# Designing a minibinder against an ATP/GTP-binding protein

Our target is an ATP/GTP-binding protein: MNAGDAVLLDDTLVNCLEARLGELLRAERADTLTLEGRFEISRISAALSGRPGPAPRAILMTGLQGAGKTTLARAFEEAGFRRLCPDEEMFRRYGHYGRDFPRGEFRVREAPVLKDIALEVQQLLAAGHEVVVDHGFWTREERALWAATVMEAGGEPVLIYLPAPHEVRWDRIRKRNAKSLVDPNSISFSEEDLLRHANRFEAPTADEPHLIYDGDPSATLAAVNRALPRPDGGRH

We start from this binder: RRPFTDAELWRLPRLFFRFVKRRLRRRRRNGESYTPEEAFREFRERFFPDDPDADFSDSFLRTLRILFRRIERR

Backbone model:
């Protein structure tokens, strides 16, 4: 393998780059890193990645029902991200839970839907598309597995936490429940259901890298672009 | 010294992913095993030797272990 398509780094070069990166990271830890050192960290990280340009971003979200996940995901979609939604695919395949397929079968039917969505995410990222996954990702394990799925495909995972207070979430759900009498795609939740779900939710801690959605989708999109800049603001 | 900053924490999982992917590939070519504990030790030794404040929380280590298992299963 040679000639123009060889982006493989040999082990000697990788060891040298890692050693230099280690020196720079230790200087950063000691608060002695220079501005030139910060640029060097960026250059070495790019060289170790083997990519000619920035990785396509994949937006992962974590939050309870009523936190605003779909509103935020739609904003990313309007900005050019491909939106994938497991709940919509469940409805497309099986209809309404409890009406068109029995209680107790949700997880068995959801498993292949999530597998197919993960594969589609990887295909889109490998083709250079950016994605947003409209899903709750309640546990740290689930978030880490999907981050790995994204990184395997050459993408950059971005976690956004939607921490909306209980009262805000319940108010949104009450309004949605009033609409569910005429909207077959709506799932009706009680306040007791929401409280039970909160007990199973693992909010990300500071040591799990994430951005926070404060209720403003445009500000959140701008924060993603500041954290992971792209030459044309995320288009192509 | 201090806990990791947000910028440092954003970098670490990606750095760990690449680090493990290369080392696991090399270990497999040589017919050798590779464990998460070896990977954590080697990663810390390469990037943060002799830094007692560069301690990974239990939650962060759990995240890194999940990433390791994902790479391992490929």
């Amino acid at each position: 393998m040679n000639a123009g398509d060889a982006v493989l780094l040999d082990d000697t070069l990788v060891n040298c780059l890692e050693a230099r990166l280690g020196e720079l990271l230790r200087a950063e830890r000691a608060d002695t890193l220079t501005l030139e050192g910060r640029f060097e960290i960026s250059r070495i990280s790019a060289a170790l990645s083997g990519r000619p340009g920035p990785a396509p971003r994949a937006i992962l979200m974590t939050g309870l029902q009523g936190a605003g996940k779909t509103t935020l995901a739609r904003a990313f979609e309007e900005a050019g991200f491909r939106r994938l939604c497991p709940d919509e695919e469940m409805f497309r395949r099986y209809g309404h839970y409890g009406r068109d397929f029995p209680r107790g079968e949700f997880r068995v039917r959801e498993a292949p839907v999530l597998k197919d969505i993960a594969l589609e995410v990887q295909q889109l990222l490998a083709a250079g598309h950016e994605v947003v996954v409209d899903h709750g990702f309640w546990t740290r394990e689930e978030r880490a597995l999907w981050a790995a799925t994204v990184m395997e495909a050459g993408g950059e995972p971005v976690l956004i936490y939607l921490p909306a207070p209980h009262e805000v979430r319940w108010d949104r759900i009450r309004k949605r429940n009033a609409k569910s009498l005429v909207d077959p795609n709506s799932i009706s939740f009680s306040e007791e259901d929401l409280l039970r779900h909160a007990n199973r939710f693992e909010a990300p801690t500071a040591d799990e890298p994430h951005l926070i959605y404060d209720g403003d989708p445009s500000a959140t999109l701008a924060a993603v672009n500041r954290a992971l800049p792209r030459p044309d603001g995320g288009r192509h | 010294r201090r806990p990791f900053t947000d910028a440092e924490l954003w970098r670490l999982p990606r750095l760990f992913f690449r680090f493990v992917k290369r080392r696991l590939r090399r270990r497999r070519r040589n017919g050798e095993s590779y464990t998460p504990e070896e990977a954590f030790r080697e990663f810390r030794e390469r990037f943060f030797p002799d830094d007692p404040d560069a301690d990974f929380s239990d939650s962060f280590l759990r995240t890194l272990r999940i990433l390791f298992r994902r790479i391992e299963r490929r």

Every structure and binding outcome here is computed, and none has been measured.

## The binder's third helix and N-terminal region

We begin with L67Q and R70F, and the variant ranks higher than the start. Binder Arg70 made hydrogen bonds and a salt bridge to target Glu152; Phe70 trades these for a ring lying across target Ala148, Thr149 and Glu152, whose carbon atoms may suit an aromatic face. Binder Gln67 keeps target Met151 but leaves Ala148. We cannot separate the mutations, and both go forward.

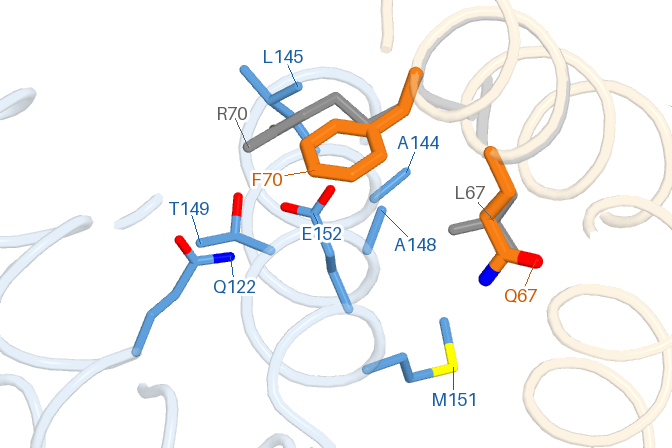
R70F and L67Q near target Ala148, Thr149, Met151 and Glu152, with old side chains gray, new ones orange and target residues blue. Here and below, any dashes link polar atoms that lie close in one sampled model; the text counts only contacts that most of the models share.

Next come A7E and W10F, which rank lower than the best design so far. Binder Phe10 still meets target Pro209, His210 and Leu211, but lacks the tryptophan's reach to Val158 and Leu228. Binder Glu7, replacing an unengaged alanine, brings negative charge near target Glu28. Either could be costly.

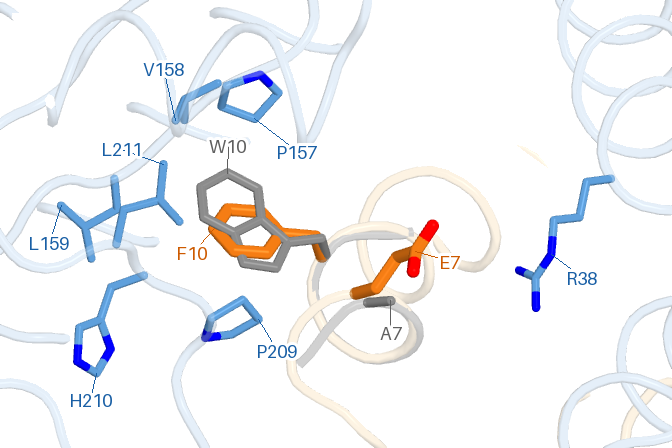
W10F and A7E, with target Val158, Pro209, His210 and Leu211.

With F4N and R74F, the design ranks far lower. Binder Phe4 rested against target Arg29, whereas asparagine finds no lasting partner, and binder Arg2 lets go of Arg29 too. At the binder's other end, Phe74 touches target Glu152 but cannot make the arginine's salt bridge. Both ends may be loosening.

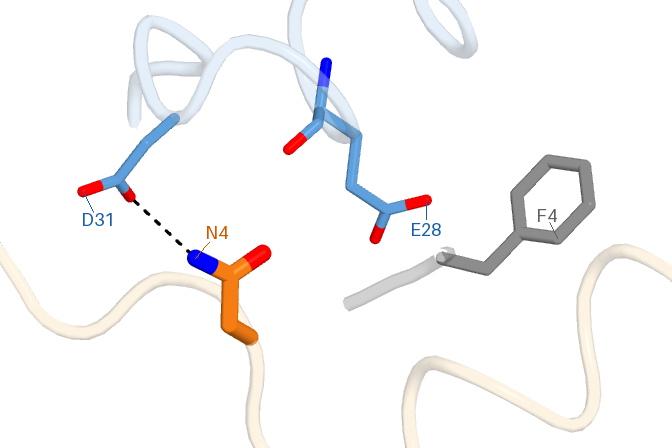
F4N near target Glu28 and Asp31, with the old binder overlaid on the new pose.

R18Y with R26K ranks about the same. Binder Tyr18 keeps target Ser49, reaches Ala6 and hydrogen-bonds to the Met151 backbone, while binder Lys26 preserves the salt bridge to target Asp11. The added contacts bring no evident benefit, so we keep neither mutation.

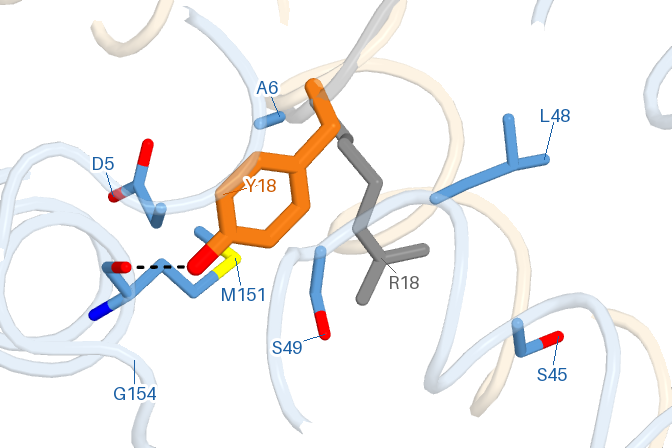
R18Y with target Ala6, Ser49 and Met151.

Now take R26Y and F70G, a pair that ranks far lower. Glycine leaves target Ala148, Thr149 and Glu152 without the binder ring that covered them, and binder Tyr26 gives up the salt bridge to target Asp11. Glycine also tends to destabilize helices, which may add to the cost.

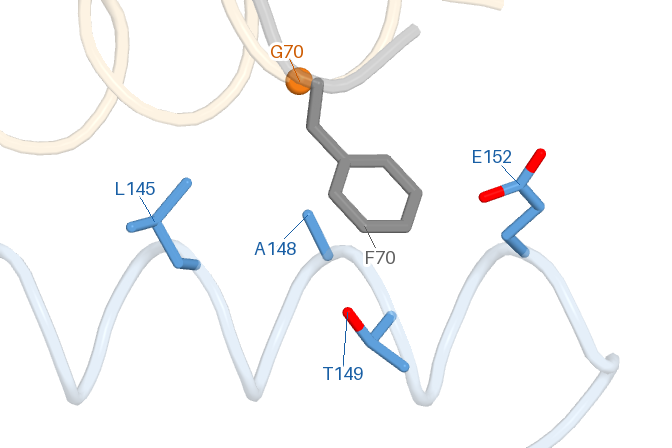
F70G with target Leu145, Ala148, Thr149 and Glu152.

The variant carrying R62E and F70R ranks lower. Binder Arg70 recovers its hydrogen bond to target Thr149 and its salt bridge to Glu152. Binder Glu62 removes a positive charge beside target Arg140 but never pairs with it. This fits a preference for the ring at position 70, though Glu62 may share the blame.

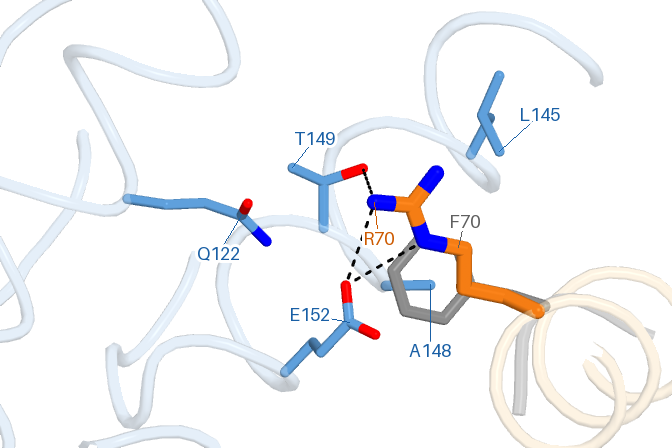
F70R with target Ala148, Thr149 and Glu152.

## The binder's first helix and neighboring loops

What about E8K with F48H? It ranks lower. Binder Glu8 sat near the like charge of target Glu28 but formed a salt bridge with Arg29; lysine only grazes them. Binder His48 gains a hydrogen bond to target Arg29 yet loses the phenylalanine's hydrophobic contact with Leu25. The new bond apparently does not repay the losses.

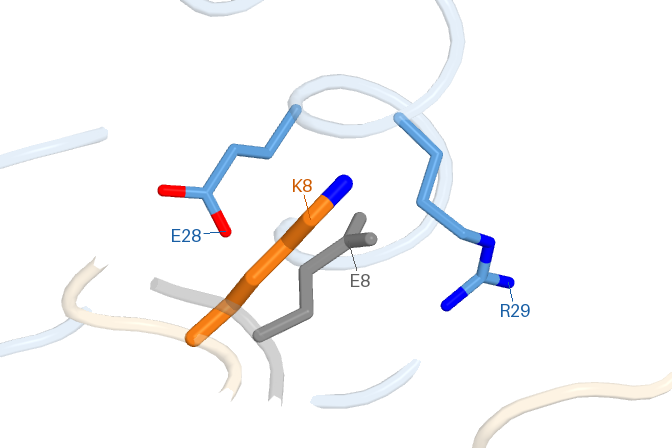
E8K beside target Glu28 and Arg29.

Combining W10F, R26E, S59A and R62D gives a lower rank. Binder Phe10 again falls short of target Val158 and Leu228, and binder Glu26 turns attraction to target Asp11 into likely repulsion. The binder's Arg22 and Arg23 lose salt bridges as well. Its Ala59 retains the backbone hydrogen bond to target Arg140, while its Asp62 finds no partner.

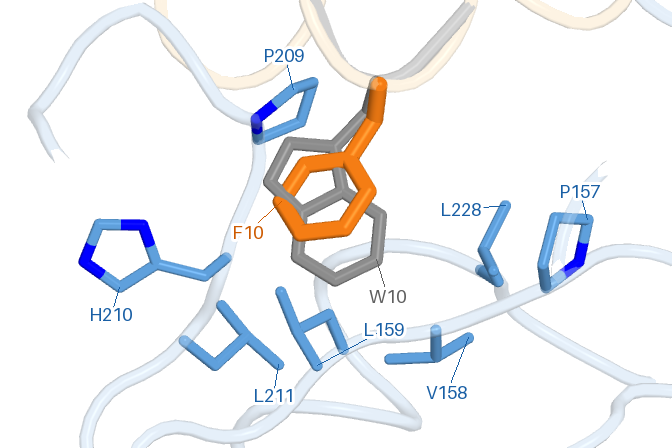
W10F with target Val158, Pro209, His210, Leu211 and Leu228.

W10F, R18Q, R62D and Q67L together rank about level with the best design so far, which stands. Binder Phe10 loses the same contacts, and Asp62 is again unpaired. Binder Gln18 holds target Ser49, and binder Leu67 regains target Ala148. So the smaller ring is tolerable in some company, perhaps because the leucine compensates.

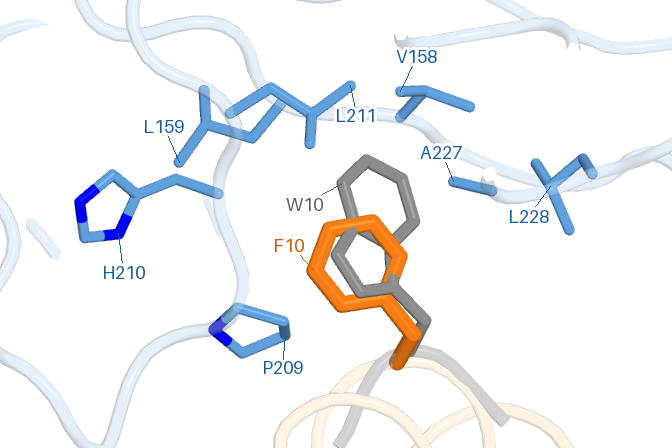
W10F with target Val158, Pro209, Leu211, Ala227 and Leu228.

Pair R2E with F17S, and the design ranks lower. Binder Arg2 hydrogen-bonded with target Arg29 despite their like charges, and glutamate hardly reaches it. Binder Ser17 retains target Met151 but loses Ala148 and Glu152, which the phenylalanine also covered. An opposite charge, notice, does not guarantee a salt bridge.

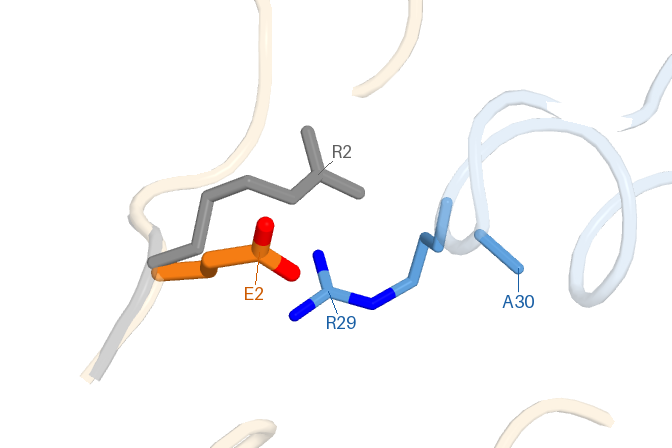
R2E beside target Arg29 and Ala30.

E8G and R14I rank lower. Glycine removes the binder's salt bridge from position 8 to target Arg29. Binder Ile14 stays against target Met151 but drops the arginine's salt bridge with Glu156. Losing these charge pairs is a plausible cause, as is a more flexible helix.

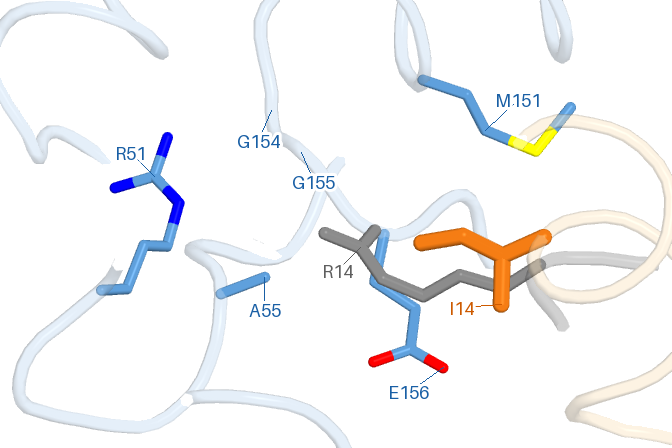
R14I with target Met151 and Glu156.

Then we have A7E with P13Q, and this variant ranks higher. Binder Pro13 only brushed target Met151; glutamine settles against it and restores a backbone NH, which may steady the helix. Binder Glu7, like the alanine, has no stable contact. Nearby, binder Asp6 and Leu9 gain target Pro209 and Asp207 respectively, although binder Glu8 loses its salt bridge. Both mutations go forward.

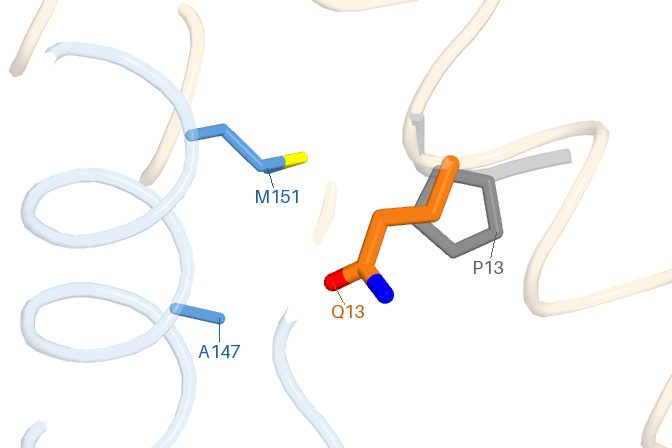
P13Q beside target Ala147 and Met151.

On that background, D6L, L9F, F17W and R73W rank lower. The binder's larger Phe9 and Trp17 touch the same residues as their predecessors, and its Trp73 loses a faint contact with target Leu145. Binder Leu6 picks up target His210 as binder Trp10 loses it. The bulk seems to buy little, though the contacts do not clearly explain the drop.

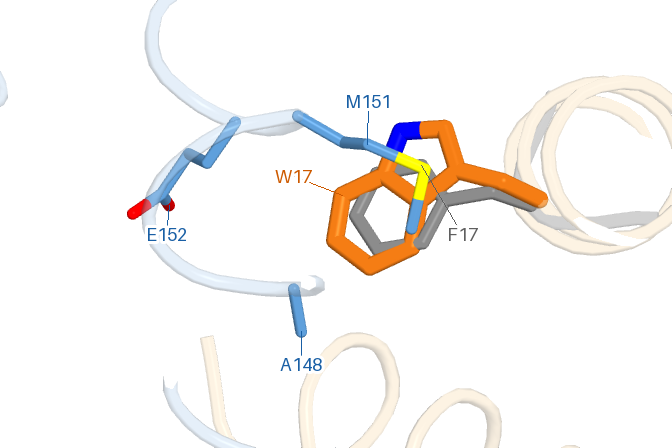
F17W with target Ala148, Met151 and Glu152.

D6S and R18Q leave the rank essentially unchanged and are not kept. Binder Ser6 only skims target Pro209, where aspartate sat snugly, and binder Gln18 keeps target Ser49 while releasing Leu48. These positions appear fairly tolerant.

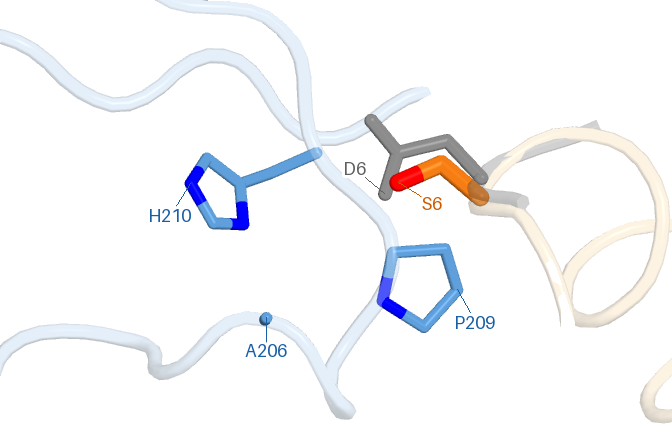
D6S near target Ala206, Pro209 and His210.

## Around target Arg140 and Asp207

Here the mutations are L9D, R46N, S57H and S59N, and the variant ranks far lower. Binder Asp9 largely withdraws from target Asp207 and Pro209, plausibly repelled by the former. Binder Asn46 reduces a salt bridge with target Glu18 to a hydrogen bond. Binder His57 preserves the serine's contacts, while Asn59 leans on target Arg140 and Asp207 but loses the hydrogen bond to Asp207.

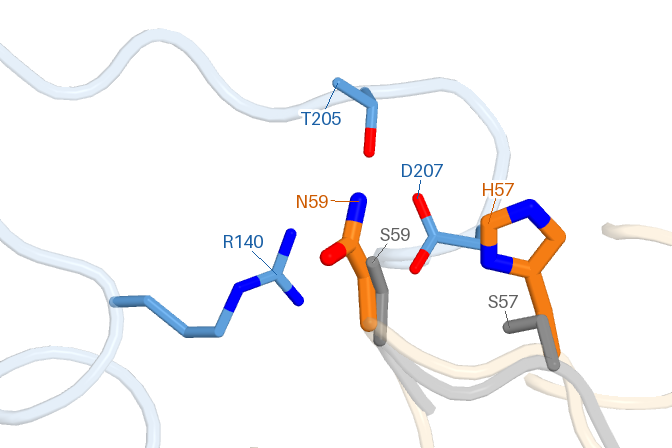
S59N and S57H with target Arg140, Thr205 and Asp207.

With F48Y, S57G, S59A and T63I, the design ranks higher. Binder Ile63 exchanges threonine's hydrogen bond for broader contact across target Arg140, Ala144 and Glu208. Binder Ala59 nestles against target Arg140 and Asp207. Although binder Gly57 surrenders the serine's bond to Asp207, the backbones of binder Asp58 and Ala59 now bond to it. Binder Tyr48 keeps target Leu25 and Arg29. Close fit may matter more here than polar side chains, and all four mutations go forward.

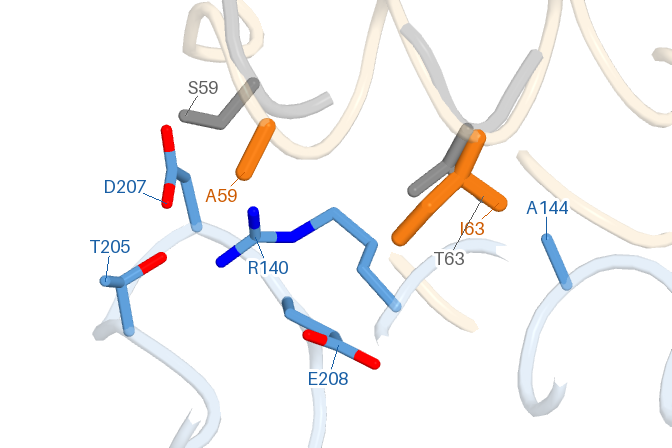
S59A and T63I with target Arg140, Ala144, Asp207 and Glu208.

## Along the target helix at Ala148

R1M with F17V ranks far lower than the best design so far. Binder Met1 stays against target Arg29 and removes a like charge, which looks harmless. Binder Val17, however, keeps only target Met151, losing Ala148 and Glu152 just as serine did. The missing ring is the likelier cause, though it is not tested alone.

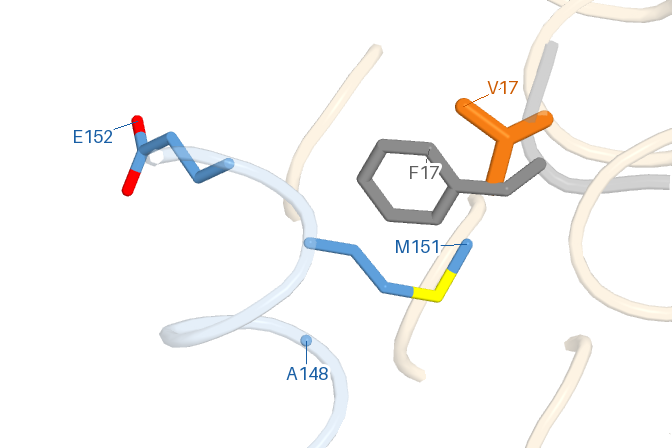
F17V with target Ala148, Met151 and Glu152.

Consider R1M, E45D, Q67P and F70Y: together they rank far lower. Binder Gln67 had come to hydrogen-bond with the backbone of target Ala144; proline loses that bond and may distort the helix. Binder Tyr70 keeps the ring's contacts and adds a hydrogen bond to target Gln122. Binder Met1 still touches target Arg29, and binder position 45 remains unengaged, so suspicion falls on the proline.

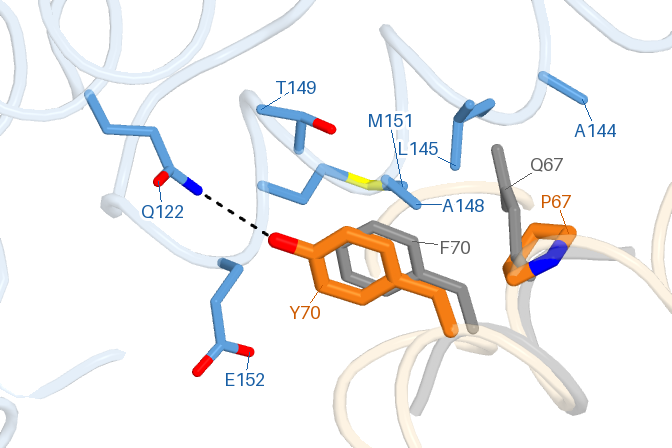
F70Y and Q67P with target Gln122, Ala144, Ala148 and Glu152.

## What this target wants

The best design overall carries A7E, P13Q, F48Y, S57G, S59A, T63I, L67Q and R70F. It ranks far higher than the start, and its interface is predicted with confidence.

Its sequence is: RRPFTDEELWRLQRLFFRFVKRRLRRRRRNGESYTPEEAFREFRERFYPDDPDADFGDAFLRILRIQFRFIERR

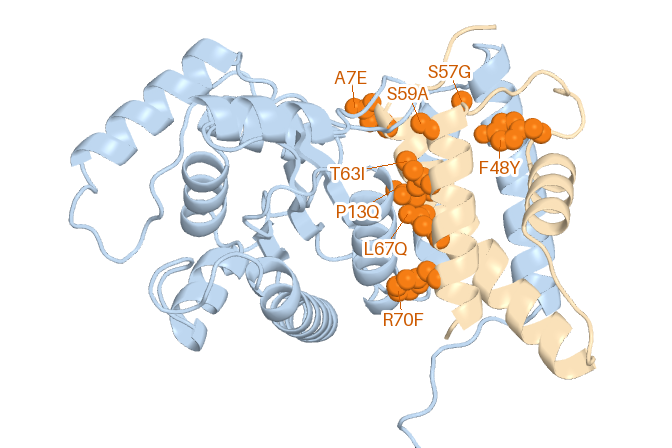
The final complex, with the target pale blue, the binder pale orange and side chains that differ from the start as orange spheres.

The predictions favor phenylalanine at binder positions 17 and 70, covering the target helix around Ala148 and Glu152. Beside target Arg140 and Asp207, they favor a small Ala59 and a hydrophobic Ile63, with the binder backbone supplying hydrogen bonds. In the binder's first helix, they favor Gln13 against target Met151, and Leu9 and Trp10 around target Pro209, although phenylalanine at 10 is tolerated in one combination.

They also favor rings at binder positions 4 and 48 against target Arg29, with binder Arg2 hydrogen-bonding alongside. Binder arginines at 14, 46 and 74 pair with target Glu156, Glu18 and Glu152 respectively. Binder positions 6 and 18 allow more freedom.

The predictions discourage small residues at binder positions 17 and 70, proline at 67, acids facing target Asp11 or Asp207, and bulk that reaches nothing new. Because every variant combines mutations, each of these preferences remains an inference.